Biochemist: The target is the middle component of a three-component ABC system from Paenibacillus, possibly just one domain of it.

Its sequence: MAFKLGGEIQEMNSVREIYNNETIGAIAIYSILQHLQCISLAKVLLILPFTSHRGTLDFLKSDTTNVRSLEEFIVKKPELFSNFNERYYSFVTLSINSVLFLLEMKVAVFNKNMLVLHSQNFLEITEENFGSRAMQIRRGALKLSRILREEEKNLYLQLRVQL

The starting minibinder, 84 residues long: DIKFLIRALIRLLKELLGGENEEAEEIEEEMAEVFDGITDDDELIEFLKFFPEFLLDFDDSGDDPEEIAERVRRFVKRAIRRNQ

In silico complex, binder last:
Amino acid sequence: MAFKLGGEIQEMNSVREIYNNETIGAIAIYSILQHLQCISLAKVLLILPFTSHRGTLDFLKSDTTNVRSLEEFIVKKPELFSNFNERYYSFVTLSINSVLFLLEMKVAVFNKNMLVLHSQNFLEITEENFGSRAMQIRRGALKLSRILREEEKNLYLQLRVQL
Amino acid sequence: DIKFLIRALIRLLKELLGGENEEAEEIEEEMAEVFDGITDDDELIEFLKFFPEFLLDFDDSGDDPEEIAERVRRFVKRAIRRNQ
Repeated sequence: MAFKLGGEIQEMNSVREIYNNETIGAIAIYSILQHLQCISLAKVLLILPFTSHRGTLDFLKSDTTNVRSLEEFIVKKPELFSNFNERYYSFVTLSINSVLFLLEMKVAVFNKNMLVLHSQNFLEITEENFGSRAMQIRRGALKLSRILREEEKNLYLQLRVQL
Repeated sequence: DIKFLIRALIRLLKELLGGENEEAEEIEEEMAEVFDGITDDDELIEFLKFFPEFLLDFDDSGDDPEEIAERVRRFVKRAIRRNQ
């Protein structure tokens, strides 16, 4: 299960699963960072709750979707946000590890409290390399990045993240 | 697992402080001591409640290194106080 916890590395399949989870999270954050160039850590923690939920990702990646703000998204699809607080906290660890992965690979750096795109040579994101989930996340990243331009305190209030 | 989240959080806070300085090392040690005191999921949930507040304390105008360090120290002190 948690092959890294026991200090035992028995099968490459277990290593691949952990790598894929952090790699998928890193791809999600990187995809937003490609559009925004610079994003606060508070907003980074909002990314995976959107991209790892089928409903919100499906809405964001749709070619026919035209939302200008988080408020508009919530009004149109309130059912997709009923458990957002739970999703936020369930993804905190993976979000942090994904950020650390980007820092270690020198794809991103911190400038004060902001995560900043440092290198655009992270990896070529293709379905062959990372599967359809990574490509779907990439397709939704533009709209999510637009939503995330709003002030972070307003985003947290609208999403009802429990403080 | 609780331990993985807390280790990841410490590493992140250290990176926010610039990684290789005396203050970052000191905060790393303080957080490690706090983790010895967190033994169940309810304690972890209460600790994580401070994390979004910590992240939202940053703003565009208050971002010099000394202010970042002060915010990190305040976050750590809240966690320590709750474990007492």

How does it sit?

Structural biologist: Every structure and binding change here comes from computation, with nothing measured at the bench. The binder leans mainly on two helices. On helix 1, L5, A8, R11, L12, E15 and L16 cover a largely nonpolar target surface made of L41, T93, I96, L100, L103 and F110. On helix 3, L48, F51, P52, L55 and L56 reach across the target's L41, A42, L45, Y88, Y89, Y156 and L163. At the edge, binder F58 touches target N113, while binder D63 and I68 meet target K112.

Biochemist: A quick check on L55Q, in helix 3: predicted gain, loss or wash?

Structural biologist: A large loss. The leucine rests against target L41, A42 and L45, and with glutamine there is no reliable pose. A polar amide probably finds too few hydrogen-bond partners among those side chains to repay the loss of water. We keep the starting design.

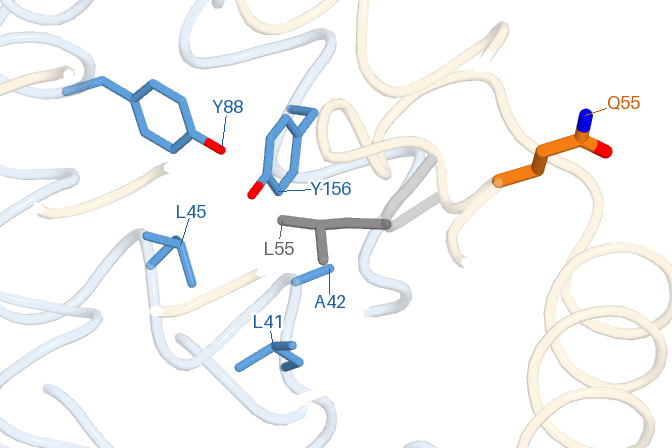
L55Q overlaid on the earlier pose near target L41, A42 and L45, with the old side chain gray, the new one orange and target residues blue. Throughout, dashed lines are the polar contacts of just the one model drawn; the text counts only contacts that most of the models share.

Biochemist: Take I45R, on the same helix. Does predicted binding drop?

Structural biologist: No, it climbs. The isoleucine has no consistent contact, and the arginine only grazes target Y89. A long, charged side chain may suit this rim better, though so faint a touch explains little. This becomes the working design.

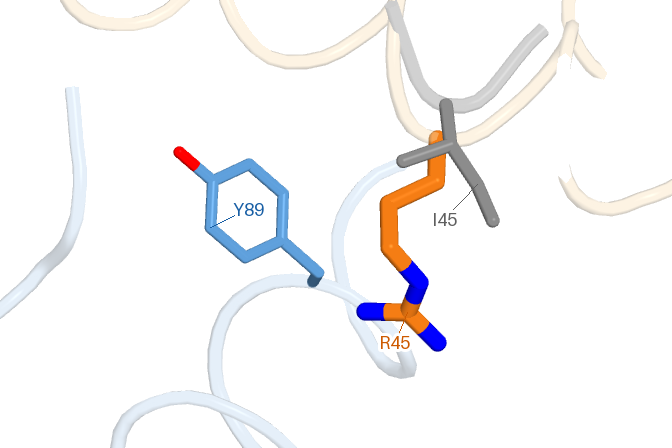
I45R beside target Y89.

Biochemist: Where does A8V with E15H, F58W and S61Q land relative to the working design?

Structural biologist: Far below it in the prediction, so we drop it. Binder A8 normally meets target I96, E15 meets L103 and F110, and F58 meets N113, while S61 has no lasting partner. The variant finds no dependable placement. Valine or tryptophan could crowd the interface, but no single mutation can be blamed.

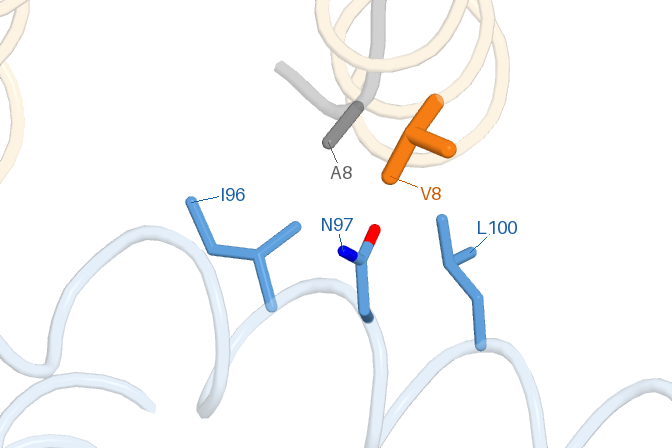
A8V near target I96, N97 and L100.

Biochemist: Does predicted binding rise after P52T, in helix 3?

Structural biologist: Yes, it rises. Proline lies against target Y88, Y89 and L163. Threonine keeps Y88 and L163, trades Y89 for Y156, and hydrogen-bonds to Y88. That bond may explain the gain, as may replacing a residue that strains helices. Binder R45 now forms a salt bridge with target E86 and binder L9 reaches I96, although binder F51 slips off target L45 and V92. We carry T52 forward.

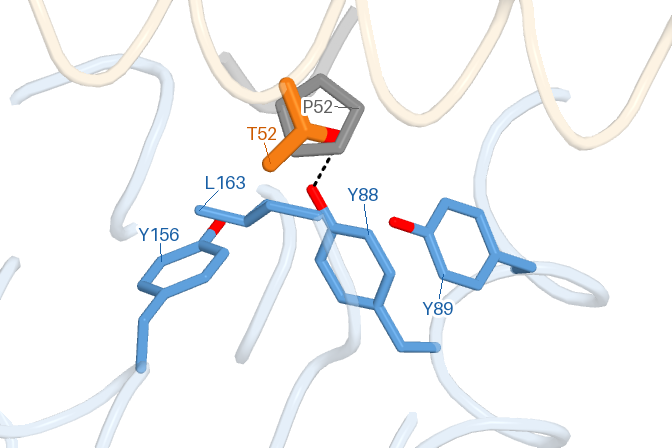
P52T among target Y88, Y89, Y156 and L163.

Biochemist: How about L55A, F58L, D59N and D64N together: gain, loss or wash?

Structural biologist: A predicted gain. Alanine stays on target L41 and A42 but gives up L45. L58 keeps target N113, adds a backbone hydrogen bond to it and reaches L41. N59 hydrogen-bonds to target E152, which aspartate had no steady contact with and would tend to repel. Loop position 64 stays out of the interface, and helix 1 reshuffles its contacts. Smaller nonpolar groups and less negative charge may let helix 3 settle better, but the credit belongs to the set, and all four join the working design.

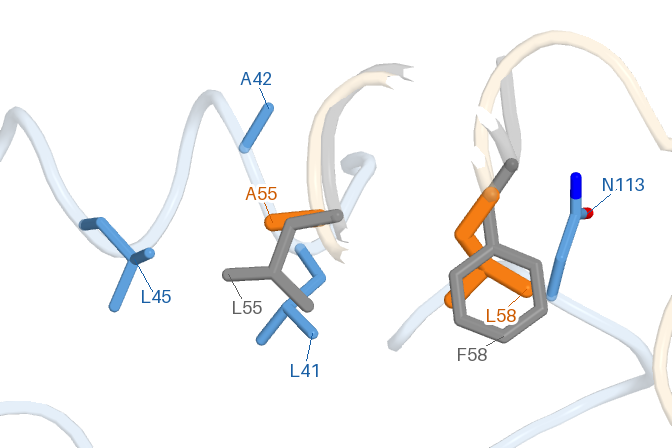
L55A and F58L with target L41, A42, L45 and N113.

Biochemist: Consider E15R, on helix 1. Is binding expected to drop?

Structural biologist: Yes, sharply. Glutamate lies against target F110, and arginine keeps that contact and adds L103. Meanwhile binder L5, A8 and R11 lose their touches on target I96, L100 and L103 respectively, while binder L12 gains I96 and F51 gains V92. A positive charge one turn from binder R11 might unsettle the helix, but the contacts don't account for so large a fall. E15 stays.

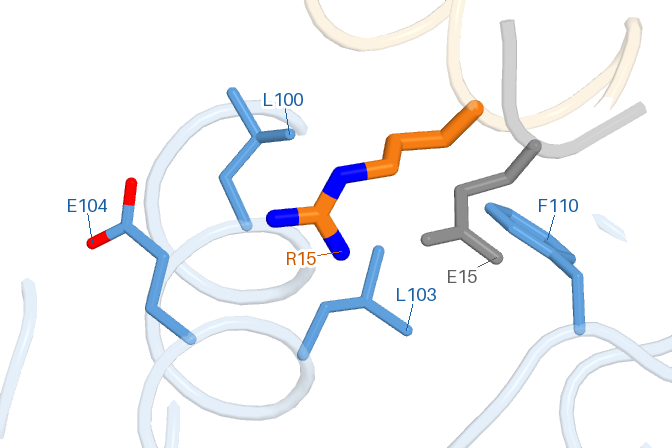
E15R near target L100, L103, E104 and F110.

Biochemist: Where do I2A, L48E, F51I and N59I together put us?

Structural biologist: Far below the working design, with no trustworthy pose predicted. Binder I2 has no regular partner, but L48 covers target Y89 and V92, F51 spans L41, L45 and I96, and N59 bonds to E152. The set puts charge on a greasy patch, removes an aromatic ring and forfeits a hydrogen-bonding group. Any of those could hurt, and we keep none.

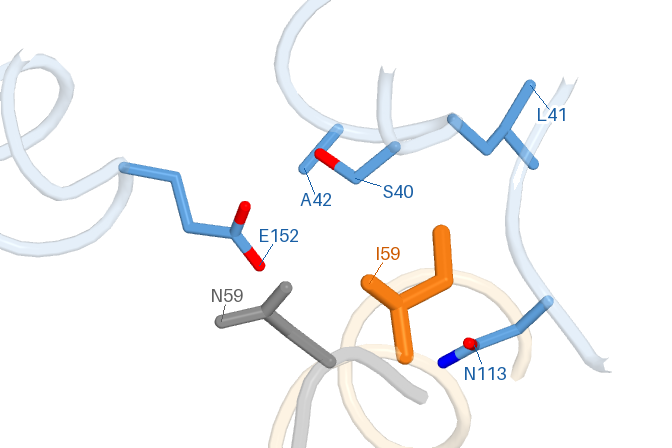
N59I near target S40, N113 and E152.

Biochemist: Does modelled binding rise with L12W, L48N, A55M and D60E?

Structural biologist: No, it falls steeply, and the binder has no convincing placement. Tryptophan and methionine add bulk where binder L12 and A55 meet target L41. Asparagine makes the contact with target Y89 and V92 polar, and glutamate lengthens the side chain that pairs with target K153. Crowding is plausible but unproven, and the set is discarded.

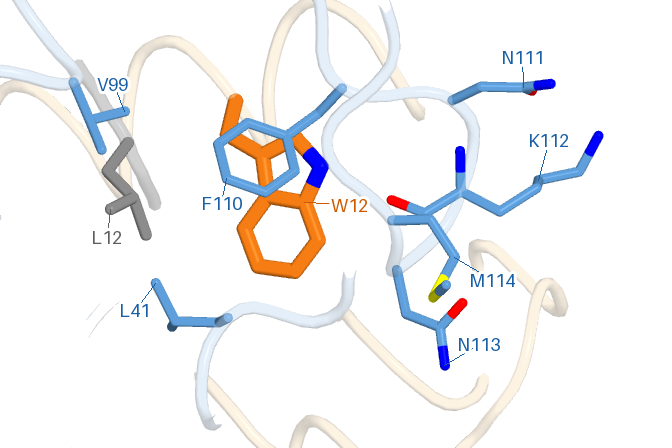
L12W overlaid on the earlier pose, near target L41, V99 and F110.

Biochemist: What's the predicted verdict on F54Y, in helix 3?

Structural biologist: A heavy loss. Phenylalanine leans on target L41, and with tyrosine no credible pose emerges. The only addition is a hydroxyl, so I infer that the ring's surroundings lack either room or a partner for it. F54 remains.

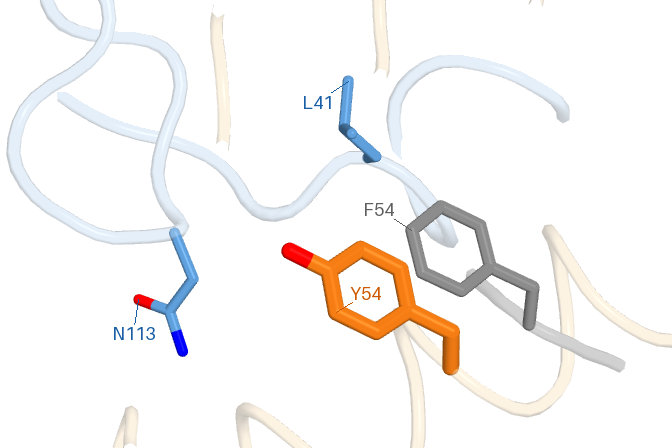
F54Y beside target L41 and N113.

Biochemist: Next door, does E53R lower predicted binding?

Structural biologist: No, it holds about steady. Both side chains touch target L163, though binder F54 and L58 lose contact with target L41 in the variant. The contact at 53 may rely on the carbon stem that both residues share, leaving charge unimportant. We stay with E53.

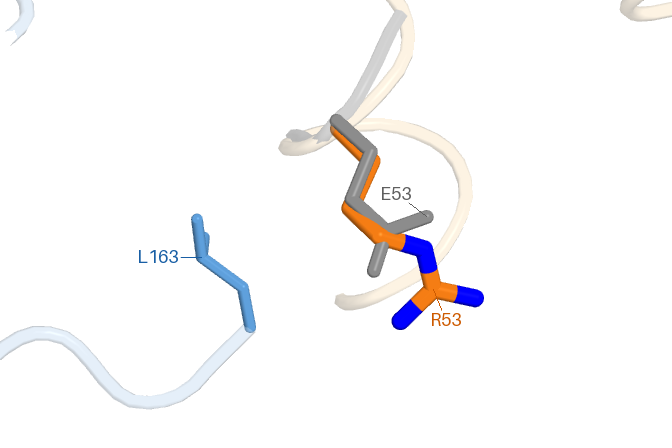
E53R beside target L163.

Biochemist: Where does I2K, at the start of helix 1, land against the working design?

Structural biologist: On par, as modelled. Neither residue makes a sustained contact with the target, which probably explains why adding a charge matters so little. It isn't adopted.

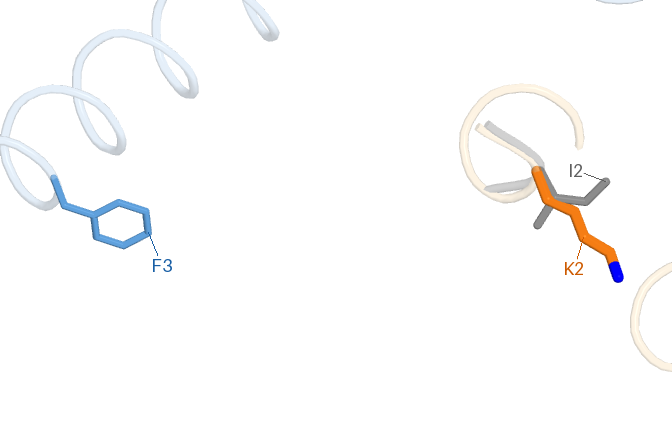
I2K with target F3.

Biochemist: Does combining L9F, E15T, T52Y and I68D raise predicted binding?

Structural biologist: No, it falls a long way, leaving no reliable pose. Binder L9 ordinarily touches target I96, E15 touches F110, T52 bonds to Y88, and I68 in helix 4 rests on K112 and N113. The new rings may not fit, and aspartate could disturb helix 4, but this round can't separate the causes. We leave them all behind.

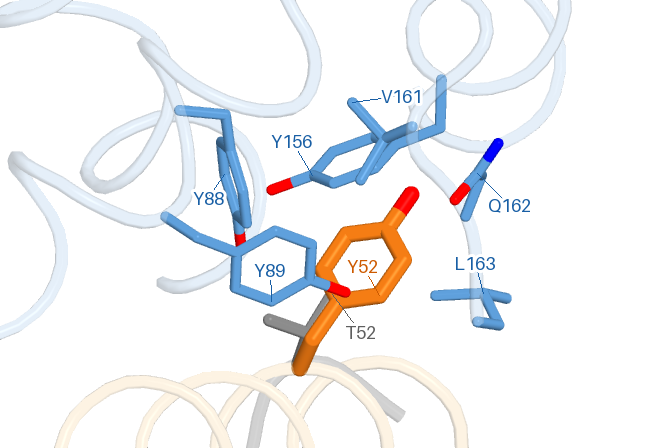
T52Y overlaid on the earlier pose, among target Y88, Y89, Y156 and L163.

Biochemist: Gain, loss or wash for A8H, L56F, L58Y and I68L?

Structural biologist: A large predicted loss, with the placement uncertain. Binder A8 sits against target I96 and L100, L56 among A42, E152, Y156 and L163, and L58 by L41 and N113. Each receives a ring, while position 68 changes shape beside target K112 and N113. Overpacking is my guess for the group, and the working design stands.

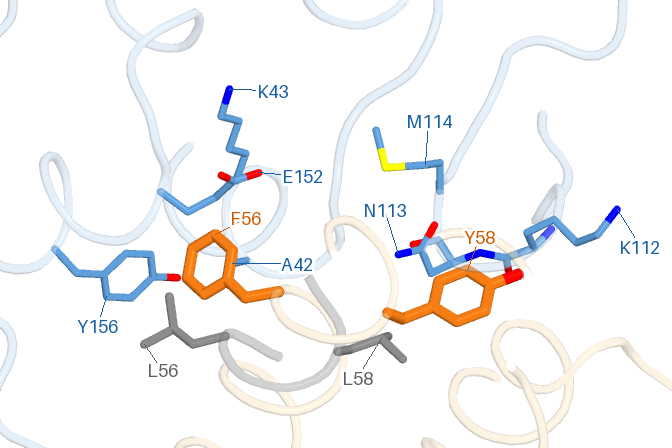
L56F and L58Y overlaid on the earlier pose, near target A42, N113, E152 and Y156.

Biochemist: Now D40N, N59Q, D63E and R78E. Does binding drop in the prediction?

Structural biologist: No, it stays roughly level. Q59 preserves the hydrogen bond to target E152 and adds one to S40, and E63 touches target K112 as aspartate does. Binder positions 40 and 78 have no steady target contact either way. Similar chemistry at the contacts seems tolerated, but the extra bond brings the set no net gain, so we pass on it.

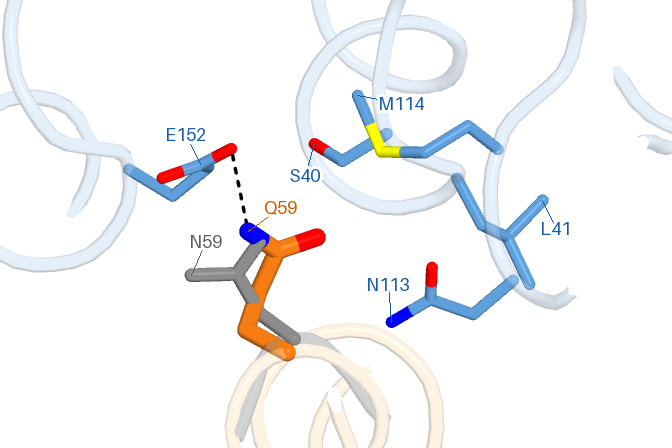
N59Q near target S40, L41 and E152.

Biochemist: How does I2Y compare with the working design?

Structural biologist: It is predicted to be about equal. Tyrosine, like isoleucine and lysine, finds no stable partner on the target. Binder R11 picks up a hydrogen bond to the backbone of target L103, without evident benefit. I2 stays.

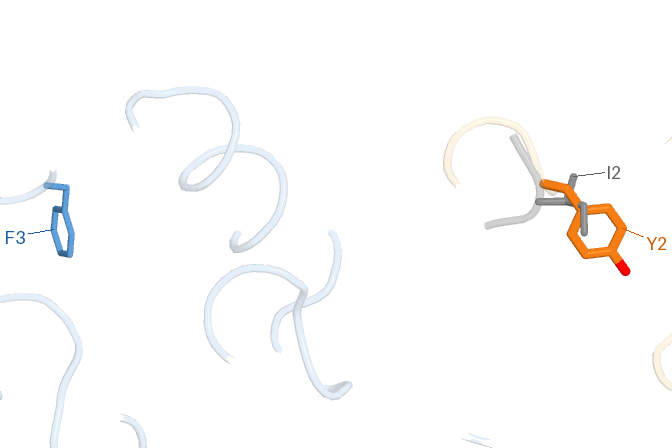
I2Y with target F3.

Biochemist: Is binding expected to rise after L5F, R7Q, F51G and F54L?

Structural biologist: No, it falls badly, and no dependable pose forms. Binder L5 contacts target T93 and I96, R7 contacts L100, and both phenylalanines touch L41. Glycine strips away the side chain bridging target L41, L45 and I96 and may loosen helix 3. That makes it a suspect, though it isn't isolated. Nothing carries over.

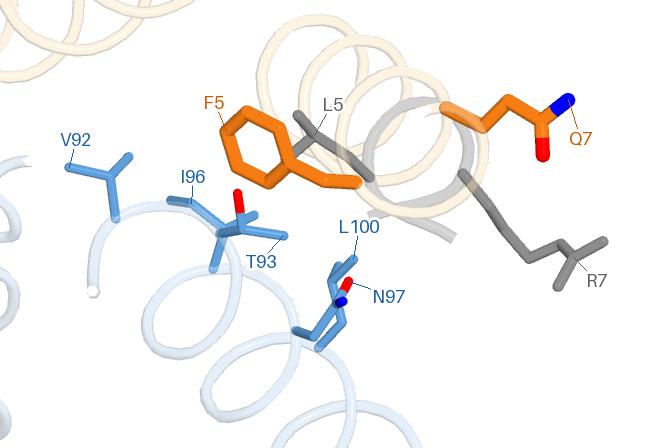
L5F and R7Q near target T93, I96 and L100.

Biochemist: And the predicted call on E15D, L16M, R45G and F54Y?

Structural biologist: A large loss, without a credible placement. Binder E15 and L16 normally meet target F110, with L16 also on N113, and glycine removes the arginine that pairs with target E86. F54Y, beside target L41, is heavily penalized on its own, so this says little about the others. We set the variant aside.

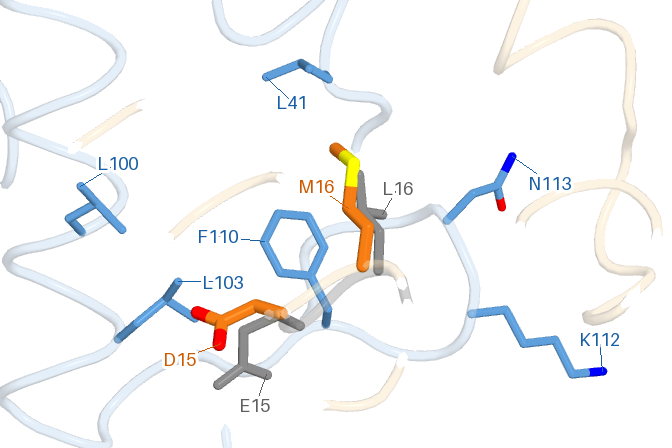
L16M and E15D near target L103, F110 and N113.

Biochemist: Which design comes out best overall?

Structural biologist: The one from round five, carrying I45R, P52T, L55A, F58L, D59N and D64N. Its predicted binding is far better than the start's, and its interface is modelled with confidence.

Its sequence: DIKFLIRALIRLLKELLGGENEEAEEIEEEMAEVFDGITDDDELREFLKFFTEFALDLNDSGDNPEEIAERVRRFVKRAIRRNQ

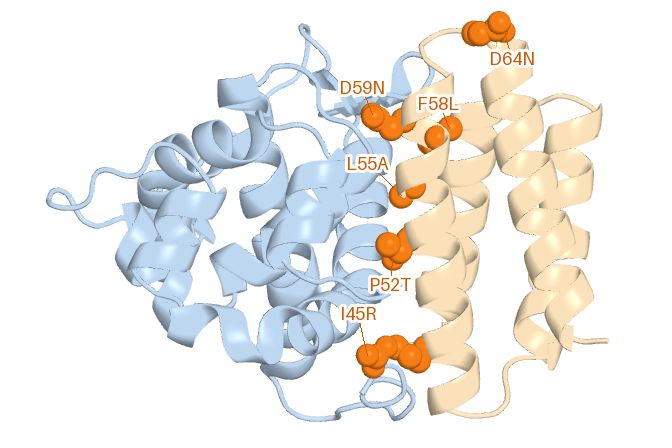
The final complex, with the target pale blue, the binder pale orange and side chains that differ from the start as orange spheres.

Biochemist: So what does this target want from a binder?

Structural biologist: The predictions favor a closely fitted nonpolar center. Binder L12, F51, F54, A55 and L58 gather around target L41. Binder L5, A8 and L9 cover target I96, L48 covers Y89 and V92, and L56 reaches Y156 and L163. Many of these were changed only in groups, so their individual requirements remain uncertain.

Around that center, the predictions favor polar side chains with partners: arginine at binder 45 for target E86, threonine at 52 for Y88, and an amide at 59 for E152. Binder R11 and D60 also pair with target E104 and K153. Position 2 is permissive, and 53 accepts either charge.

The clearest things to avoid are glutamine at binder 55, tyrosine at 54 and arginine at 15, each a large predicted loss on its own. Sets that add bulky rings to the center or make position 48 polar also fare poorly, so the safer choice there is compact nonpolar side chains alongside the existing phenylalanines.